Interviewer: The site on this ACT domain-containing protein from a Candidatus Bathyarchaeota archaeon mixes greasy helix side chains with a strand's polar backbone. How does an antibody Fv satisfy both?

Target: MFILLSSSNGKITIPIRELNIDDGCFLVYKHGKKLMLKRIGDLNDVVVYVRVQVNNVPGIKANVMLKLAEYSELKTAKFEEKGEEIIIHLVVKVIDNNFFRKISDDLRETLHVKKCDISILNHSLD

Starting Fv: VH: QVQLVQSGAEVKKPGASVKVSCETSGYISRDYAISWVRQAPGHGLEWMGWISLSDGDTNYAQKLQGRVTMTTDTSTSTAYMELRSLRSDDTAVYYCARMFKFLRIILYWGQGTLVTVSS VL: DIQMTQSPSSVSASVGDRVTITCRASQGISIELAWFQHKPGKAPKLLIYAGSMLWSGVPSRFSGSGSGTDFTLTISSLQPEDFATYYCQQYDSEPLTFGQGTRLEIK

A model of the two together, with the target as the first chain:
Amino acid sequence: MFILLSSSNGKITIPIRELNIDDGCFLVYKHGKKLMLKRIGDLNDVVVYVRVQVNNVPGIKANVMLKLAEYSELKTAKFEEKGEEIIIHLVVKVIDNNFFRKISDDLRETLHVKKCDISILNHSLD
Amino acid sequence: QVQLVQSGAEVKKPGASVKVSCETSGYISRDYAISWVRQAPGHGLEWMGWISLSDGDTNYAQKLQGRVTMTTDTSTSTAYMELRSLRSDDTAVYYCARMFKFLRIILYWGQGTLVTVSS
Amino acid sequence: DIQMTQSPSSVSASVGDRVTITCRASQGISIELAWFQHKPGKAPKLLIYAGSMLWSGVPSRFSGSGSGTDFTLTISSLQPEDFATYYCQQYDSEPLTFGQGTRLEIK
Repeated sequence: MFILLSSSNGKITIPIRELNIDDGCFLVYKHGKKLMLKRIGDLNDVVVYVRVQVNNVPGIKANVMLKLAEYSELKTAKFEEKGEEIIIHLVVKVIDNNFFRKISDDLRETLHVKKCDISILNHSLD
Repeated sequence: QVQLVQSGAEVKKPGASVKVSCETSGYISRDYAISWVRQAPGHGLEWMGWISLSDGDTNYAQKLQGRVTMTTDTSTSTAYMELRSLRSDDTAVYYCARMFKFLRIILYWGQGTLVTVSS
Repeated sequence: DIQMTQSPSSVSASVGDRVTITCRASQGISIELAWFQHKPGKAPKLLIYAGSMLWSGVPSRFSGSGSGTDFTLTISSLQPEDFATYYCQQYDSEPLTFGQGTRLEIK
């Protein structure tokens, strides 16, 4: 089944029900020259973007991912290596009520973590 | 704290089957699987395979293909490992372990279940 | 399959000693190596992952190093509770494989 869509004012509307895709929370990102749409949860799920700046030491990526996996389900991870530092970009679905209370402190207390920014991804309106 | 609680010791005859249970605490996430590892008396640890808690996908060690079945019951947060056509060299302590799937890192282990296969 | 070879097979040491255990992989595994402590009748415990990362709650006297094929676990000041068998384990590829173990005995 094919659906042809046209953009309007820099936006496209996707009739997901006609494609037999359930309502929910979708992550939209660019993969190469493709636009990717991934259903990552239900409408009530809390989805968080976590940005962690770390020293580039062996195993640090695994350490950060394991800490986040204690309170959340990992959806994407992207690594930006800048010589002696790595910027770790994570999108997670919150699964534990303690996430917001504990994860910032846990990450900041981790050896080689220089900075940690945490933000809830709000639904795009329109 | 993550806890894995396994079923009790079993004594079996050659040719029989055994099914070991592993109850895990906490939320089931797609990030984790249950890995099964055994240790025969006087031997090292041998990986048997893993099962995904969220969708039931399995990956078995090639040595055990055809003899092992791993299942889950998500309503009880329990994983099962069944080993069929038992031989005396299947006598071992069987461990379940919680594995971080993305990296295949084993994090937490159950207490172990002794299975004795004797004629 | 990736064979993991530990050395030595056993070590006798006194409280306060520095103990070093080595692990060699039959092919390169980058840093995809873990160390476990196993005491009789107890569940094995994770000590080190990614070659050198200390697991939560593990005493800082434990450390790991290495990459590629050669890895080392070090206990900087041996304590009575460190009597155990130690295993390395690669997780670079399936099947997951373990070293044969190193038994640490306290004099």

Designer: Nothing here is made or measured; all structures and binding effects are predictions. Numbering is sequential along the heavy chain (HC), light chain (LC) and target. Initially, HC CDR-H3 covers target Met65, Leu66 and Leu74, CDR-H1 meets the strand around target Glu73, and the LC sits by the helix's start.

Interviewer: Would swapping LC Trp55 to Arg be worth keeping?

Designer: Not especially; predicted binding barely changes, so the parent sequence stays. This CDR-L2 tryptophan only grazes target Leu66, and arginine finds no lasting partner, suggesting a peripheral position. HC Arg30 gains a backbone hydrogen bond to target Glu73, without evident benefit.

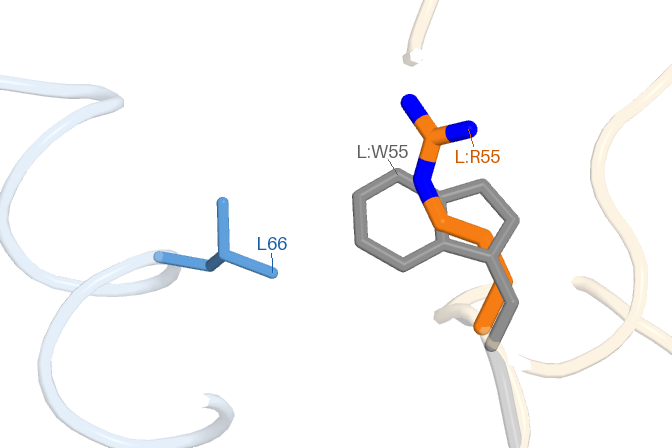
LC Trp55 to Arg beside target Leu66, with the old side chain gray, the new orange and the target blue. These views use one predicted model apiece and draw its polar contacts as dashes; the text follows the consensus of the predictions, so the two can differ.

Interviewer: Up, down or flat: HC Phe100 to Thr with LC Ala50 to Glu?

Designer: Sharply down, in the prediction, with no reliable docking. HC Phe100 lies against target Met65, Leu66, Ala69 and Leu74, a hydrophobic patch that threonine is probably too small to cover. Adding charge beside target Gly59, which LC Ala50 brushes, could also hurt.

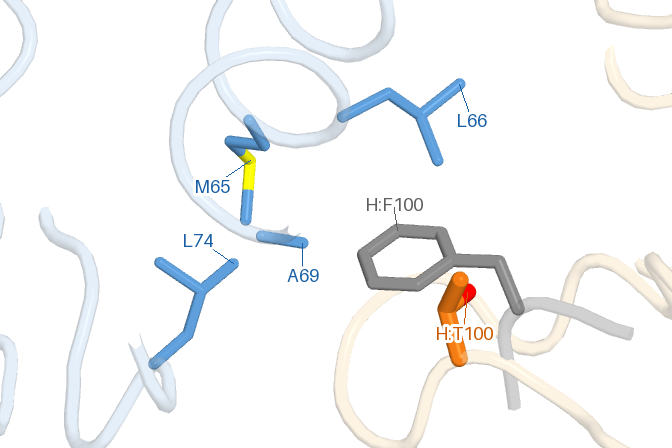
HC Phe100 to Thr, with target Met65, Leu66, Ala69 and Leu74.

Interviewer: Rate HC Arg30 to Lys, Asp31 to Tyr and Phe102 to Tyr, plus LC Met53 to Tyr.

Designer: Very harmful, most likely; the modelled complex becomes uncertain. HC Asp31 hydrogen-bonds to target Leu74's backbone, where tyrosine may not fit. But the swaps also disturb packing on target Glu73, Met65 and the helix's start, so blame is unresolved.

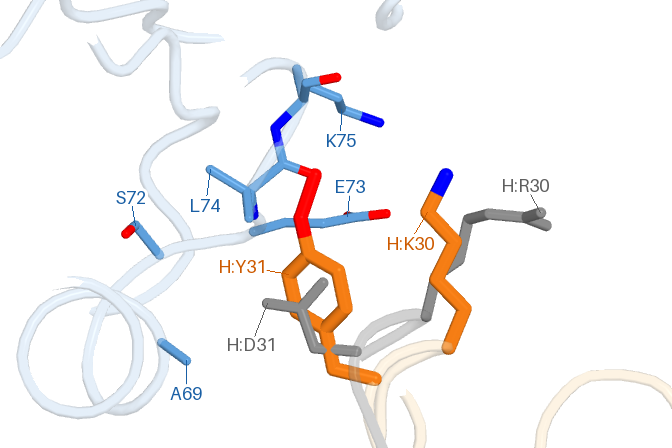
HC Asp31 to Tyr and Arg30 to Lys, near target Ala69 and Ser72 through Lys75.

Interviewer: What's the verdict on HC Arg30 to His, Tyr32 to Asn, Phe102 to Leu and Leu107 to Pro?

Designer: Unfavorable: much weaker predicted binding, and no trustworthy placement. HC Tyr32's hydrogen bond to target Ala69's backbone is at stake, as is the others' packing on target Glu73, Met65, Leu74 and Leu66. Proline might also distort CDR-H3.

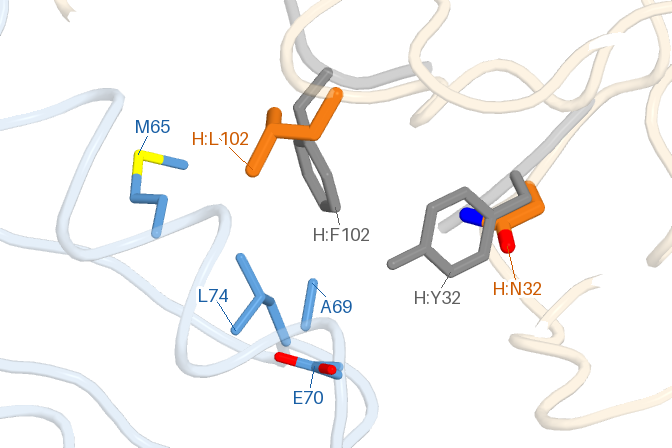
HC Phe102 to Leu and Tyr32 to Asn, laid onto the parent's pose by target Met65, Ala69, Glu70 and Leu74.

Interviewer: Would HC Asp31 to Asn be worth adopting?

Designer: Yes, predicted binding improves, and this becomes the parent sequence. Aspartate hydrogen-bonds to target Leu74's backbone; asparagine reaches the backbones of target Ala69 and Ser72 as well. Its amide can donate to carbonyls, which a carboxylate cannot. That apparently outweighs losing HC Tyr32's bond to target Ala69 and LC Met53's contact with target Ile60.

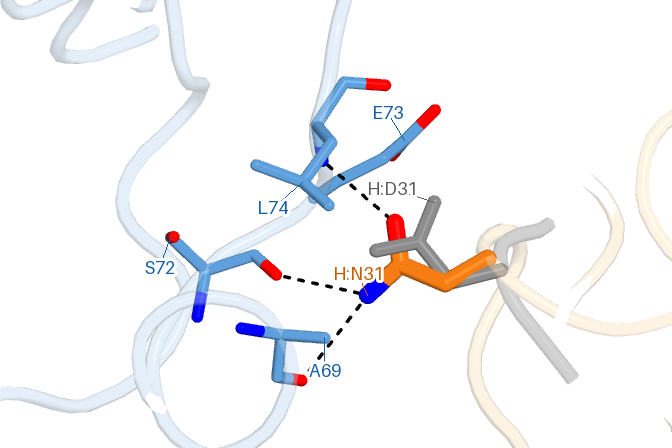
HC Asp31 to Asn, with target Ala69, Ser72, Glu73 and Leu74.

Interviewer: Which direction for HC Phe100 to Met with Ile105 to Trp?

Designer: Far down, as computed, leaving no credible arrangement. Methionine is greasy but lacks the flat ring covering the hydrophobic patch. HC Ile105 only skims target Ala62 and Leu66, and tryptophan might crowd them. Either could be responsible.

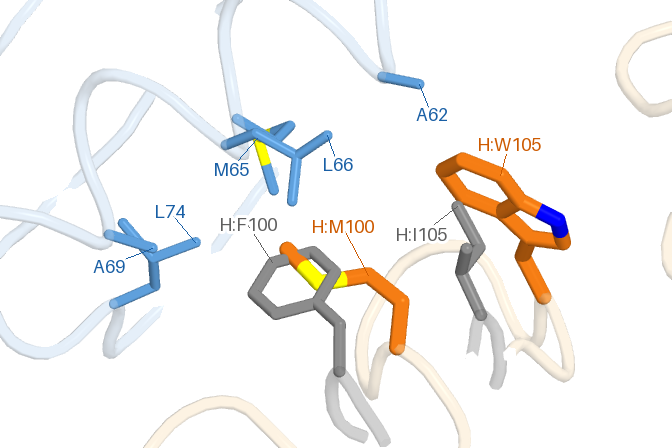
HC Phe100 to Met and Ile105 to Trp, with target Ala62, Met65, Leu66, Ala69 and Leu74.

Interviewer: How do you rate HC Phe102 to Leu with LC Met53 to Leu?

Designer: Severely harmful, by prediction; the Fv has no dependable position. Leucine offers less surface to target Met65 and Leu74 than HC Phe102 does, and its branching may fit poorly where LC Met53 meets target Gly59 and Asn63.

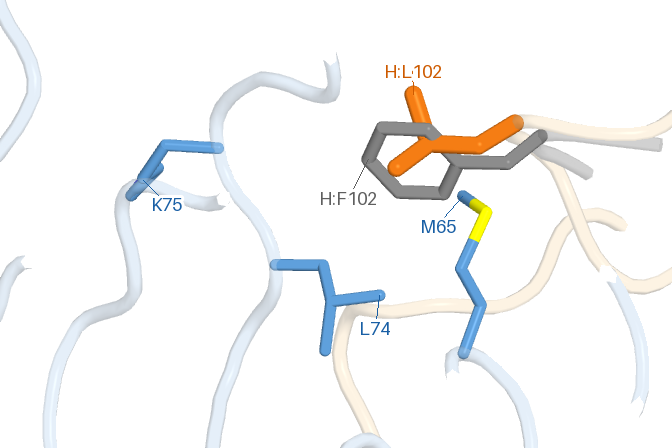
HC Phe102 to Leu, with target Met65, Leu74 and Lys75.

Interviewer: Your verdict on HC Arg30 to His and Leu103 to Met, with LC Tyr49 to Ile and Trp55 to Val?

Designer: Strongly unfavorable in the model, which settles on no convincing complex. LC Tyr49, a framework residue, rests on target Ala62, Asn63 and Leu66 and hydrogen-bonds to Asn63; isoleucine cannot supply that bond. HC Arg30's salt bridge to target Glu73 and HC Leu103's helix packing are also at risk, so the cause is unclear.

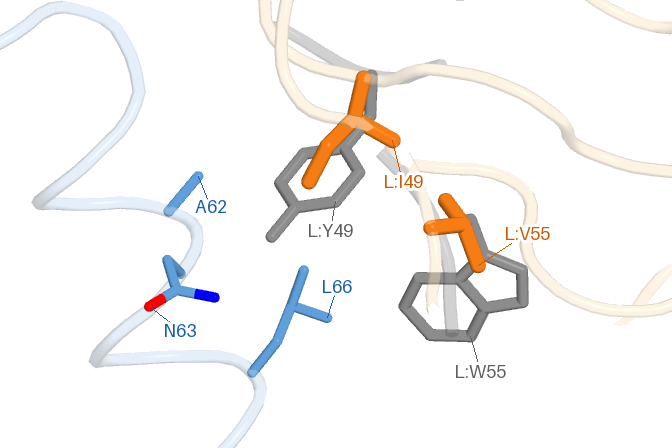
LC Tyr49 to Ile and Trp55 to Val, laid onto the parent's pose by target Ala62, Asn63 and Leu66.

Interviewer: Would LC Tyr49 to Thr with Ala50 to Asn be worth keeping?

Designer: No, predicted binding declines steeply and the docking is unreliable. Threonine keeps a hydroxyl but probably lacks the reach to target Asn63. Asparagine also adds bulk near target Gly59.

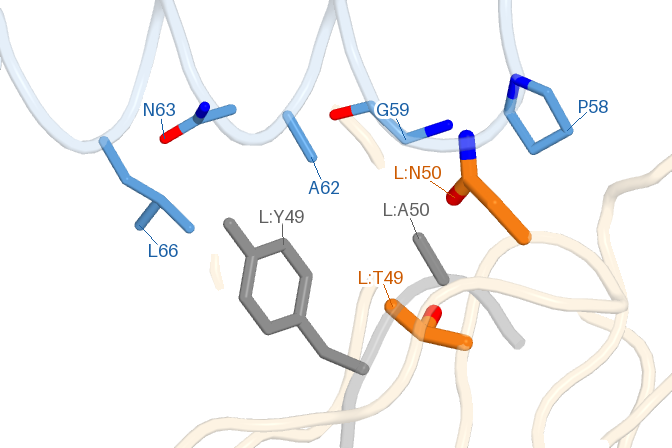
LC Tyr49 to Thr and Ala50 to Asn, with target Pro58, Gly59, Ala62, Asn63 and Leu66.

Interviewer: Up, down or flat for HC Arg30 to Thr with Phe102 to Trp?

Designer: Up, in the prediction, and both enter the parent sequence. Tryptophan keeps target Met65 and Leu74 and extends to Lys75 and Thr76. Threonine gives up the salt bridge but still contacts target Glu73, which gains a hydrogen bond from HC Tyr27. The broader ring plausibly helps, though neither swap is isolated.

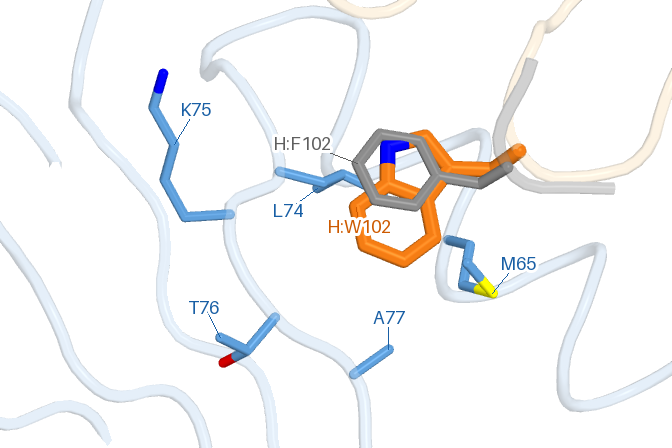
HC Phe102 to Trp, with target Met65 and Leu74 through Ala77.

Interviewer: Rate HC Ser29 to Thr and Leu103 to Phe, with LC Met53 to Gln and Trp55 to Phe.

Designer: Beneficial for predicted binding; all join the parent sequence. HC Thr29 sits more firmly on target Glu73, and HC Phe103 spreads from target Ala62 to Lys61 and Met65. LC Gln53 adds hydrogen bonds to target Asn63 and Pro58's backbone, beyond methionine's packing, while LC Phe55 has no stable contact. HC Trp102 now reaches target Ala77, and HC Thr30 replaces Tyr27 in bonding to target Glu73. Credit belongs to the set.

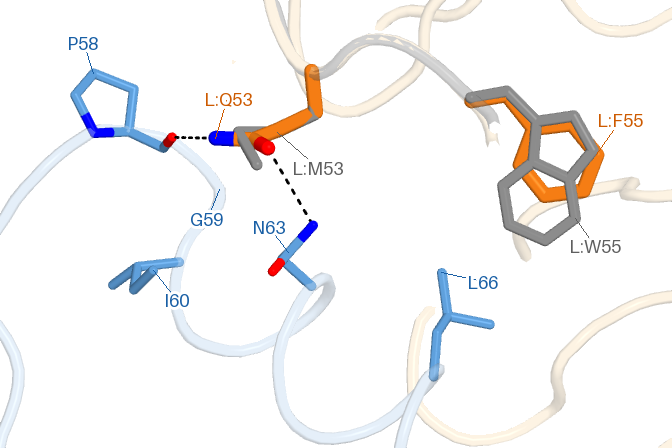
LC Met53 to Gln and Trp55 to Phe, with target Pro58, Gly59, Ile60, Asn63 and Leu66.

Interviewer: What's the verdict on HC Asn31 to Lys?

Designer: Unfavorable: far weaker predicted binding, with no secure pose. Lysine can donate hydrogen bonds, but is presumably too long to replace the compact amide among the backbones of target Ala69, Ser72 and Leu74.

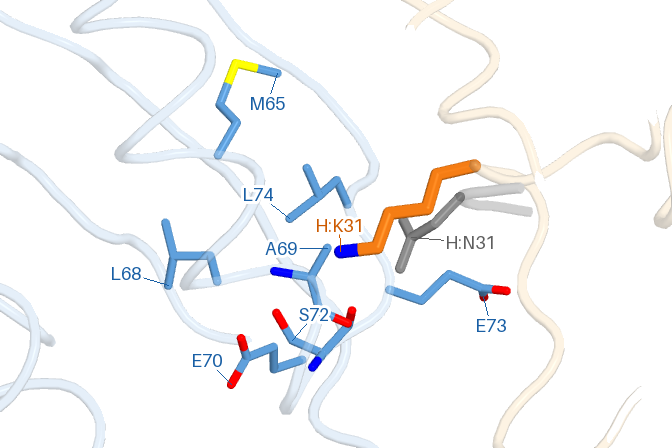
HC Asn31 to Lys, laid onto the parent's pose near target Ala69, Ser72, Glu73 and Leu74.

Interviewer: Would HC Phe100 to Glu with Leu107 to Asn be worth adopting?

Designer: No, computed binding falls heavily and the placement becomes doubtful. Both original residues cover target Leu66. Burying charged or polar replacements there would probably cost hydration without providing partners.

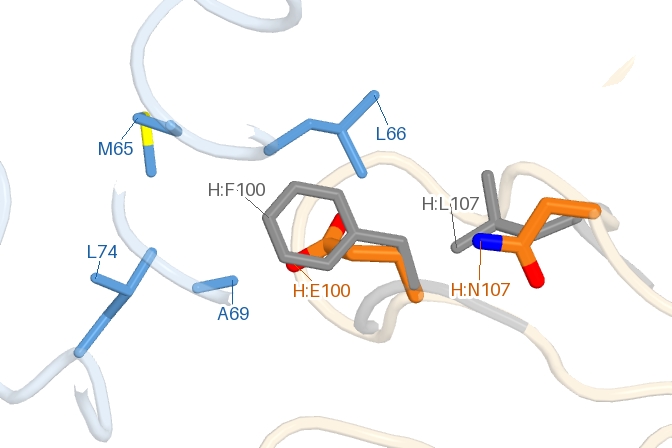
HC Phe100 to Glu and Leu107 to Asn, laid onto the parent's pose by target Met65, Leu66, Ala69 and Leu74.

Interviewer: Which direction for HC Phe103 to Gly and Leu107 to Thr, with LC Tyr49 to Val and Ser52 to Thr?

Designer: Well down, as modelled. Glycine abandons target Lys61, Ala62 and Met65. HC Thr107 and LC Val49 merely brush target Leu66, and the tyrosine's bond to target Asn63 disappears. LC position 52 grazes target Pro58 either way. The smaller side chains seem to leave the helix uncovered.

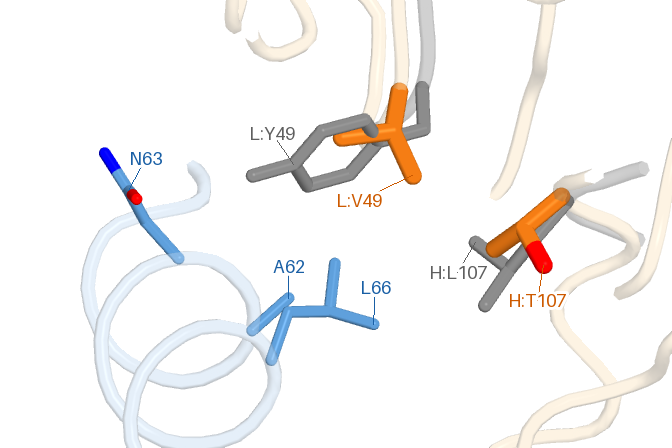
LC Tyr49 to Val and HC Leu107 to Thr, with target Ala62, Asn63 and Leu66.

Interviewer: Rate HC Lys101 to Arg with LC Glu32 to Asp.

Designer: Neutral, most likely, for predicted binding, so the parent sequence stands. Both swaps preserve charge, and neither position holds the target before or after.

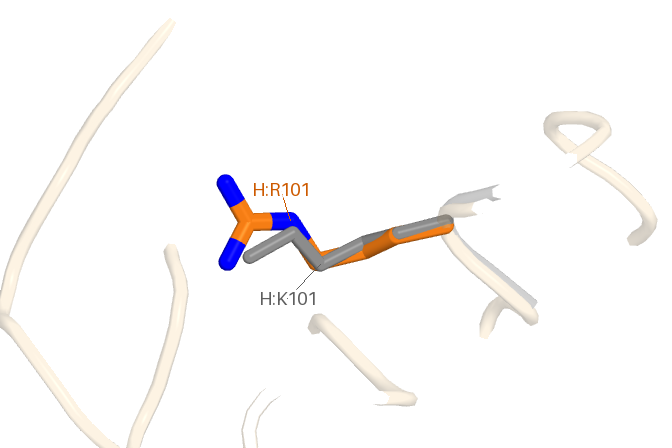
HC Lys101 to Arg, with no target residue close enough to draw.

Interviewer: Which design comes out best?

Designer: The one carrying HC Thr29, Thr30, Asn31, Trp102 and Phe103 with LC Gln53 and Phe55. It is predicted to bind far better than the start, with a confidently modelled interface.

Final Fv: VH: QVQLVQSGAEVKKPGASVKVSCETSGYITTNYAISWVRQAPGHGLEWMGWISLSDGDTNYAQKLQGRVTMTTDTSTSTAYMELRSLRSDDTAVYYCARMFKWFRIILYWGQGTLVTVSS VL: DIQMTQSPSSVSASVGDRVTITCRASQGISIELAWFQHKPGKAPKLLIYAGSQLFSGVPSRFSGSGSGTDFTLTISSLQPEDFATYYCQQYDSEPLTFGQGTRLEIK

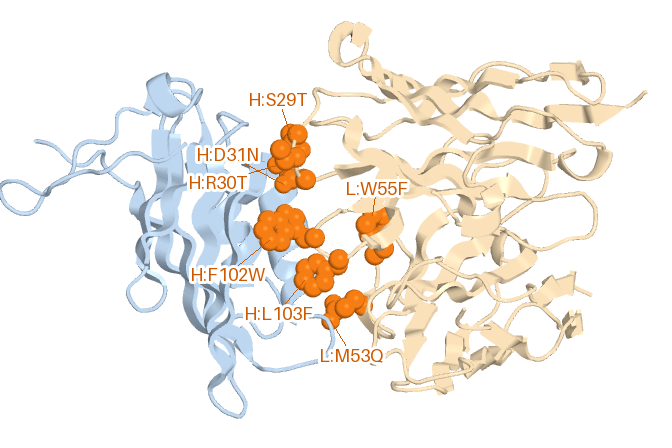
The final complex, target pale blue and binder pale orange, with changed side chains as orange spheres.

Interviewer: What does this target want from a binder?

Designer: The predictions favor broad hydrophobic cover over the helix and neighboring strand, from HC Phe100, Trp102, Phe103 and Leu107. Around it they favor neutral hydrogen bonders: HC Asn31 against the target backbone, HC Thr30 at target Glu73, and LC Tyr49 and Gln53 at target Asn63. HC Tyr27 on target Ile95 and LC Ile31 on target Pro58 complete the rim.

The clearest single-swap evidence is for a compact amide at HC position 31, where lysine should be avoided. Combined swaps also argue against shrinking the aromatics, especially HC Phe100 and LC Tyr49, or placing charge over target Met65, Leu66 and Leu74.